# Binding the loops of a peptidase C39-like domain

How does a helical binder hold a surface made mostly of loops? This site, on a peptidase C39-like domain-containing protein from the Terrabacteria group, mixes exposed backbone, greasy side chains and charges of both signs, each needing a different partner.

Target sequence: MQPTQLAVNLIKQMPELPTGCEITAVTMMLQYAGQPVDKVTLAHEMPYDDSDWNKGFVGDPFTENGDSIYPPALVGLVTKYAGHAVDLSGKSITQLKQFLAEKQHPIVVWVGQFDGFATHALVMTGFDDQQIYYNDCWTGERTFMSTEGFEQIRLKKMKLAISY

Starting 75-residue minibinder: MDEKVKEELAKVKQFIKDVFKKEGKKPKDNPEFAKKQKKNFMEIMRDTAFQKGVDFEEIKKELEEEWEELVKELN

All structures and outcomes here are computed predictions, untested by experiment. Each candidate is compared with the template, the best design so far. Replacements are always in the binder.

## 1. N30S+N40Q

Loop residue N30 has no lasting target contact, while N40, in helix 2, hydrogen-bonds to the backbone of target G116 and rests on A118. Would this candidate lose grip?

No, its predicted grip tightens greatly, and it becomes the template. Q40 bonds to the backbone of both G116 and A118 and also lies against F117. With S30 making no contact, glutamine's longer reach is the likelier cause.

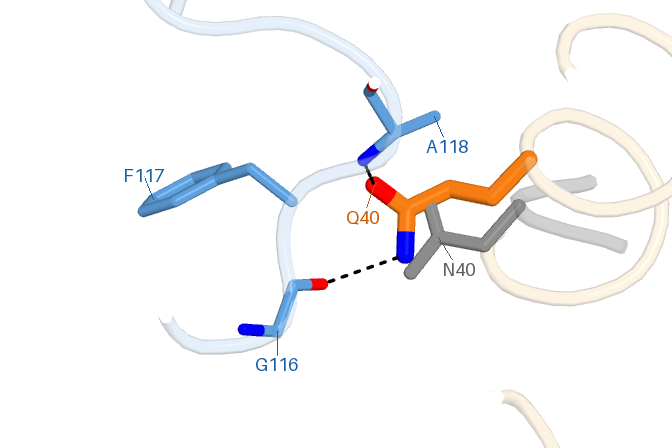
N40Q beside target G116, F117 and A118, with the old side chain gray, the new orange and target residues blue. Only one of the repeated predictions is pictured each time, with dashes for its possible hydrogen bonds; some don't hold up in repeat predictions, and the text doesn't count them.

## 2. K11E+F50I

K11, in helix 1, has no steady partner; F50, in helix 2, lies against target M158. Would you call the result stronger or weaker?

Stronger, by prediction, and both replacements are kept. E11 forms a salt bridge with target K156, while I50 leaves M158. The charge reversal plausibly outweighs the lost packing.

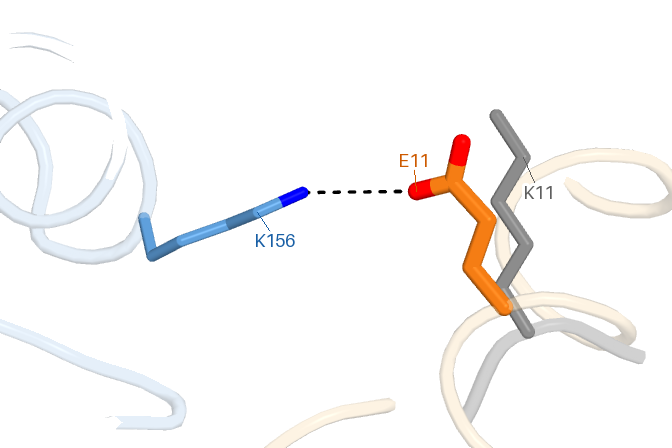
K11E with target K156.

## 3. E11L+E43L

E11 pairs with target K156. E43, in helix 2, touches target A118 and hydrogen-bonds to T119, but sits near the like-charged D67. Suppose we claim that leucines bind better here: do you agree?

You should disagree, as predicted binding is far worse. L11 loses K156, which binder E8 picks up, and L43 only grazes D67 and A118. Binder F15 and V19 also lose packing. Relieving the repulsion apparently cannot repay these losses.

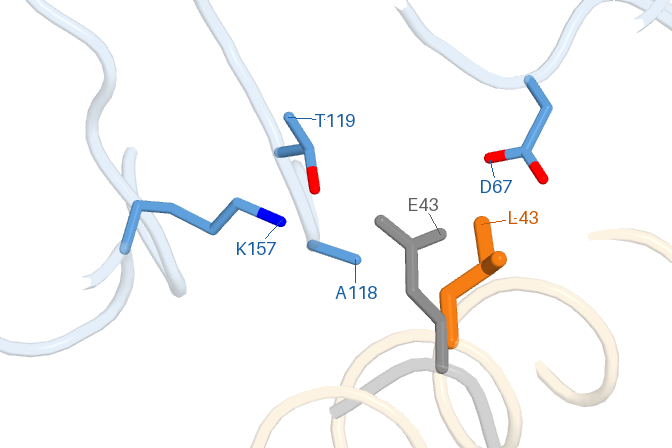
E43L with target D67, A118, T119 and K157.

## 4. V12A

V12, in helix 1, just brushes target Q113. Does alanine improve complementarity?

Yes, modelled binding improves, giving a new template. A12 also only brushes Q113, so contacts do not explain the gain; perhaps a smaller side chain lets the helices settle.

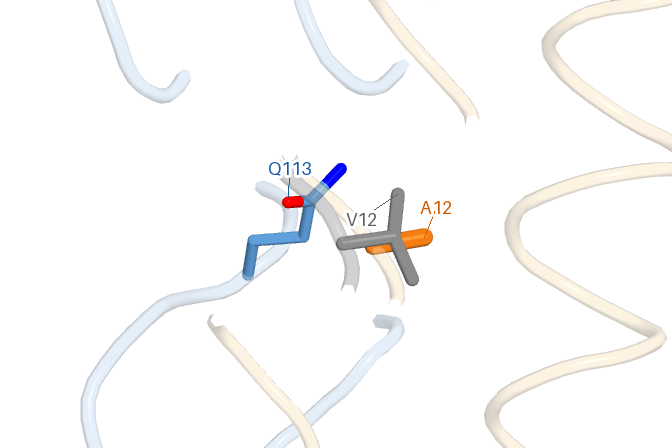
V12A with target Q113.

## 5. Q40N+R46K

Q40 bonds to the backbone of target G116 and A118, and R46, in helix 2, leans on target W53. Could this pair cost some grip?

Yes, the predicted grip loosens sharply. N40 merely touches A118, K46 leaves W53, and binder V19 slips off G116. The shorter amide seems a poorer fit, though either replacement could contribute.

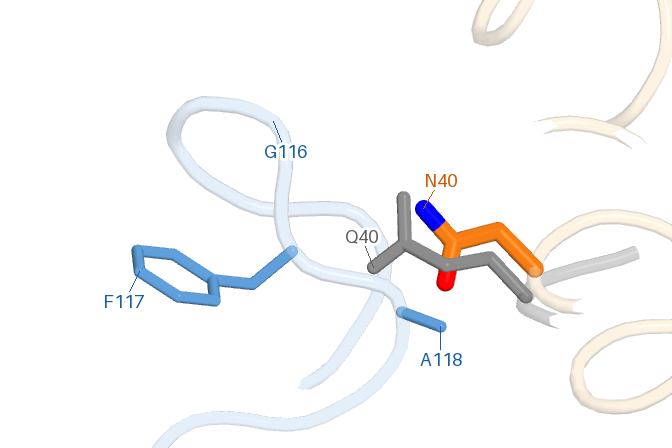
Q40N with target G116, F117 and A118.

## 6. D18N+T48A

Neither D18 in helix 1 nor T48 in helix 2 steadily touches the target. Would this candidate lose grip?

No, its computed grip stays about the same, and the template stands. The new residues make no lasting contact either.

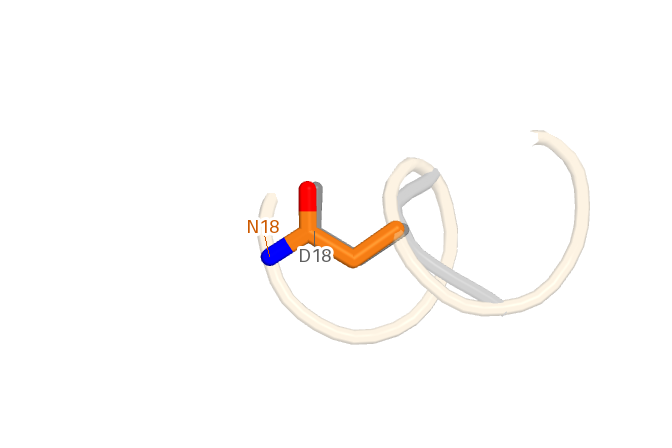
D18N, with no target residue near enough to draw.

## 7. E11N+E43A

E11 pairs with target K156; E43 contacts A118 and T119 and now pairs with K157. Is the result stronger or weaker?

Weaker, the prediction says. N11 only skims Q113 and K156, and A43 loses contact. Binder E8 and D47 gain polar contacts, but these seemingly cannot replace the glutamates.

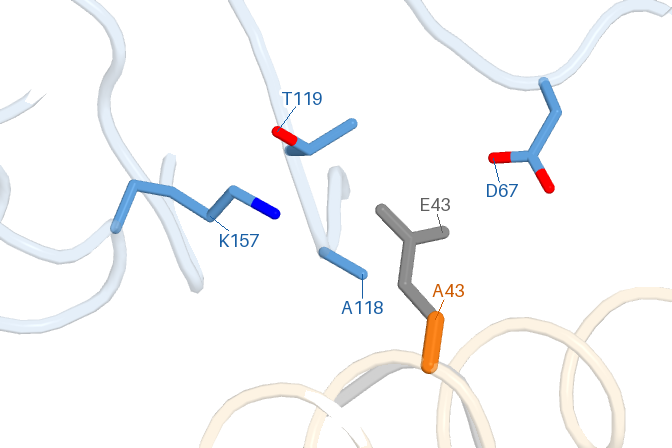
E43A with target D67, A118, T119 and K157.

## 8. K36Y+Q40I

K36, in helix 2, forms a salt bridge with target E64, and Q40 holds the G116–A118 backbone. Would you agree that this candidate binds better?

The prediction disagrees: it binds worse. Y36 loses E64, and I40 touches only A118, having no side-chain group for hydrogen bonding. Both losses probably matter, despite new contacts from binder R46 and I50.

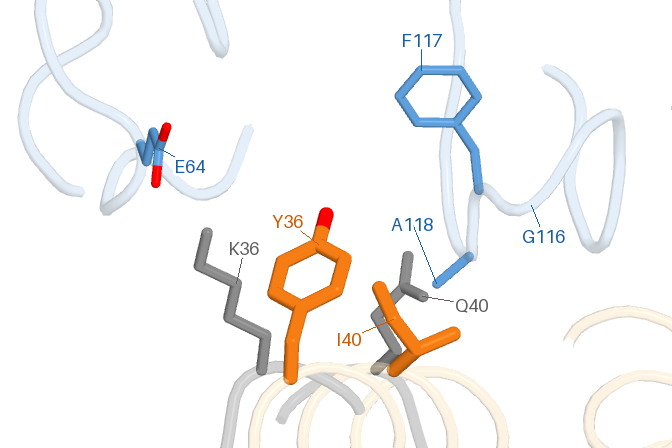
Q40I and K36Y with target E64, G116, F117 and A118.

## 9. I44F

I44, in helix 2, nestles against target Q113 and A118. Does phenylalanine improve the fit?

No, predicted binding worsens greatly, and the binder cannot be placed reliably. The ring is probably too bulky for this space.

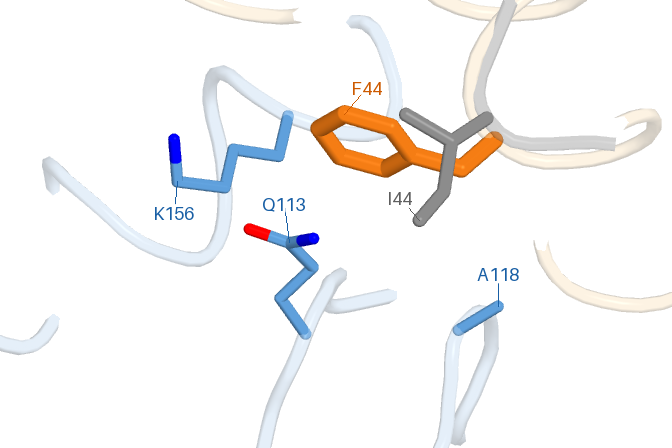
I44F with target Q113, A118 and K156.

## 10. A12L+E43A

A12 grazes target Q113, while E43 engages A118, T119 and K157. Could these replacements cost grip?

Yes, the modelled grip loosens drastically, leaving no trustworthy bound arrangement. Candidate 7 still docked with E43A, so suspicion falls on crowding by L12, consistent with alanine outperforming valine there.

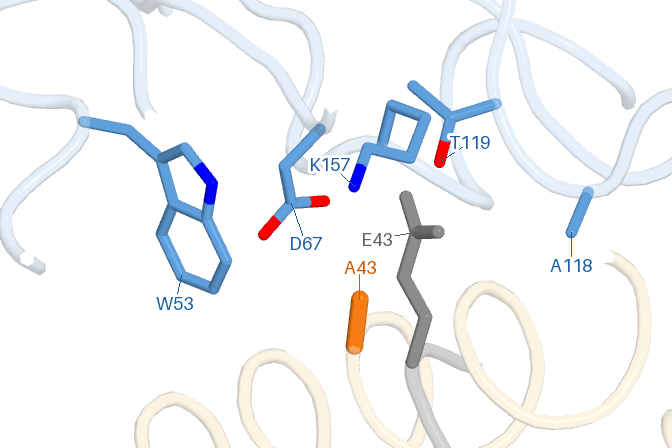
E43A with target W53, D67, A118, T119 and K157.

## 11. E43T

E43 bonds to target T119 and K157 but lies near the negative D67. Would threonine lose grip?

No, the predicted grip is about equal, and E43 stays. T43 keeps only the A118 contact, but the repulsion disappears and binder R46 pairs with D67. These effects may cancel.

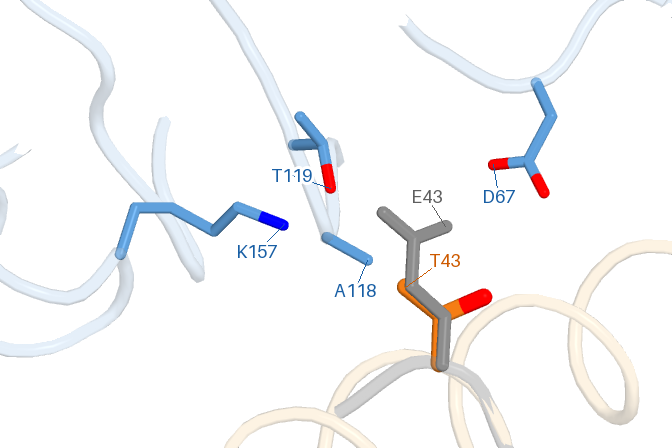
E43T with target D67, A118, T119 and K157.

## 12. D47L

D47, in helix 2, lies against target K157 and M158 and forms a salt bridge with K157. Is the leucine version stronger or weaker?

Much weaker, as modelled. L47 keeps the packing but loses the salt bridge, and binder K22 parts from target D115. Similar size evidently cannot substitute for charge.

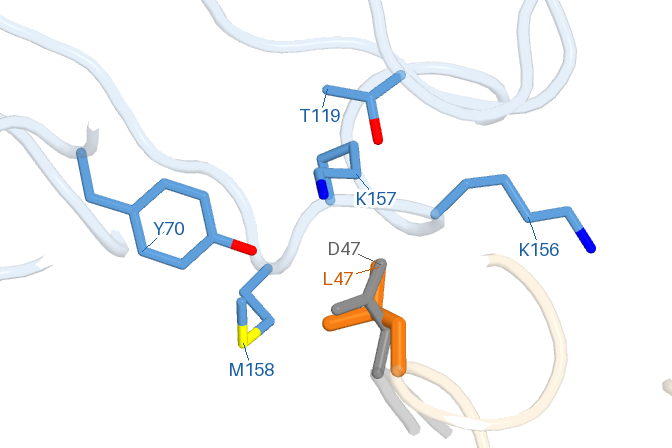
D47L with target Y70, T119, K156, K157 and M158.

## 13. F15L+K36L

F15, in helix 1, covers target Q113, G116 and F117, while K36 pairs with E64. Someone claims this candidate binds better: agree or disagree?

Disagree, since its computed binding is far worse. L15 reaches only Q113, L36 loses E64, and binder V19 leaves G116. The broad ring probably helps seat helix 1, though the lost charge may share the blame.

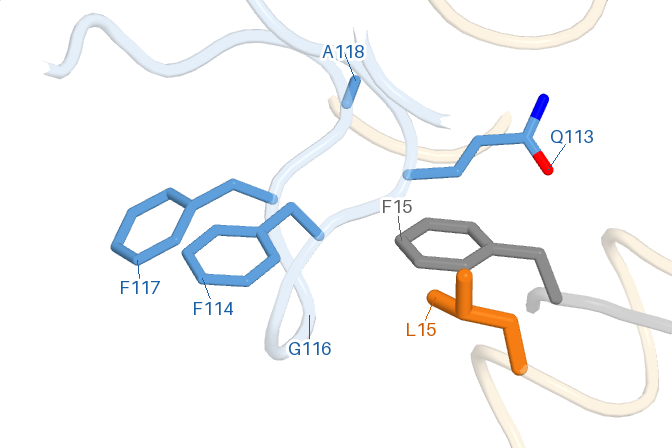
F15L with target Q113, F114, G116, F117 and A118.

## 14. R46K+Q51I

R46 rests on target W53. Q51, in helix 2, hydrogen-bonds to the backbone of target L155 and touches M158. Does this pair improve complementarity?

Yes, predicted binding improves, and both enter the template. I51 trades the hydrogen bond for packing against K156 and M158, whose long side chains plausibly suit a greasy neighbour. K46 leaves W53, but binder E43 moves onto it, away from D67, which now pairs with binder K39. That rearrangement may help too.

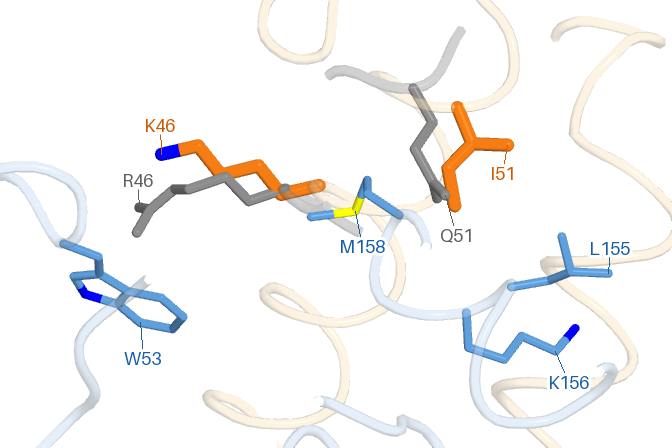
Q51I and R46K with target W53, L155, K156 and M158.

## 15. E11D+Q40F

E11 pairs with target K156, and Q40 bonds to the G116–A118 backbone. Could these replacements cost grip?

Yes, the expected grip loosens greatly. D11 stays negative but seems too short for K156, merely brushing Q113. F40 lies against F117 and A118 without hydrogen bonds. Either loss could be responsible.

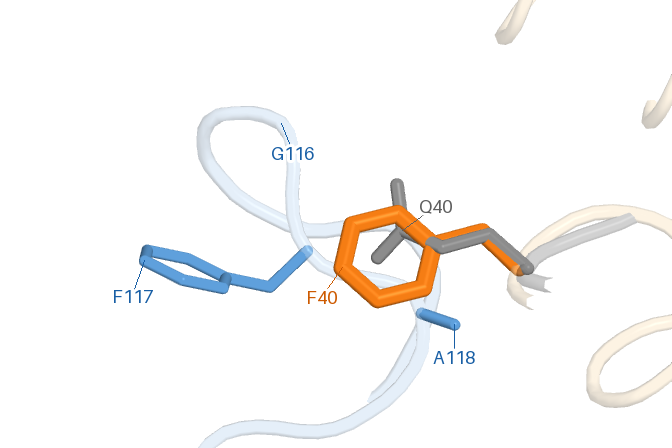
Q40F with target G116, F117 and A118.

## 16. V19Q+D47Y

V19, in helix 1, sits on target G116, and D47 pairs with K157. Would this candidate lose grip?

Yes, its predicted grip is far looser. Q19 hardly reaches G116. Y47 spreads over W53, Y70, K157 and M158, hydrogen-bonding to Y70 and K157, yet its salt bridge is gone, as are those of binder K22 and K39. Extra contact apparently cannot make up for lost charge pairs and packing.

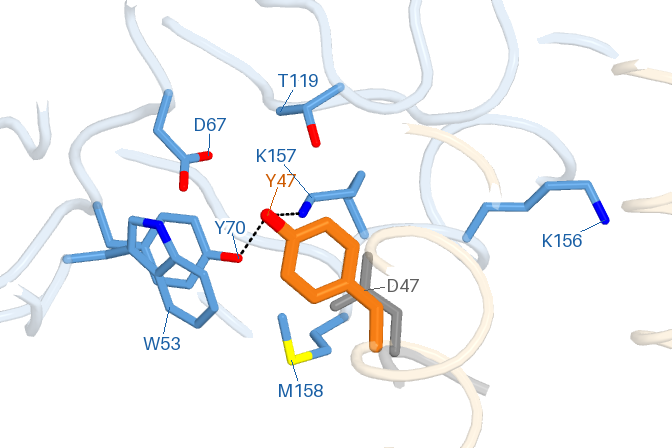
D47Y with target W53, D67, Y70, T119, K156, K157 and M158.

## What this target wants

Candidate 14 is the best overall, carrying K11E+V12A+N30S+N40Q+R46K+F50I+Q51I. It is predicted to bind far better than the start, with a confidently modelled interface.

Final sequence: MDEKVKEELAEAKQFIKDVFKKEGKKPKDSPEFAKKQKKQFMEIMKDTAIIKGVDFEEIKKELEEEWEELVKELN

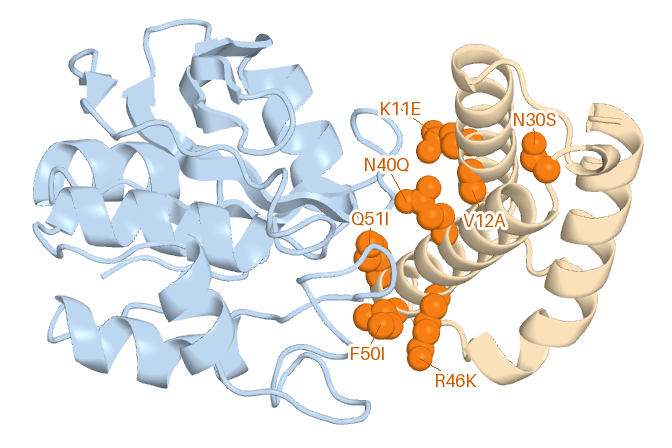
The final complex, target pale blue and binder pale orange, with side chains that differ from the start as orange spheres.

Along the target's Q113–A118 loop, the predictions favor glutamine at binder position 40 for backbone hydrogen bonds, surrounded by aromatic F15 and aliphatic V19 and I44. They favor a small residue at 12 and, more tentatively, isoleucine at 51 against target K156 and M158.

They also favor matched charges: binder E11 and D47 face target K156 and K157, while binder K22, K36 and K39 meet D115, E64 and D67. Position 43 accepts glutamate or threonine.

The changes to avoid, by these predictions, are added bulk at 12 or 44 and loss of the acid at 47. Shortening or neutralizing E11, shrinking F15 and replacing Q40 also look unfavorable, although each was tried only alongside another replacement.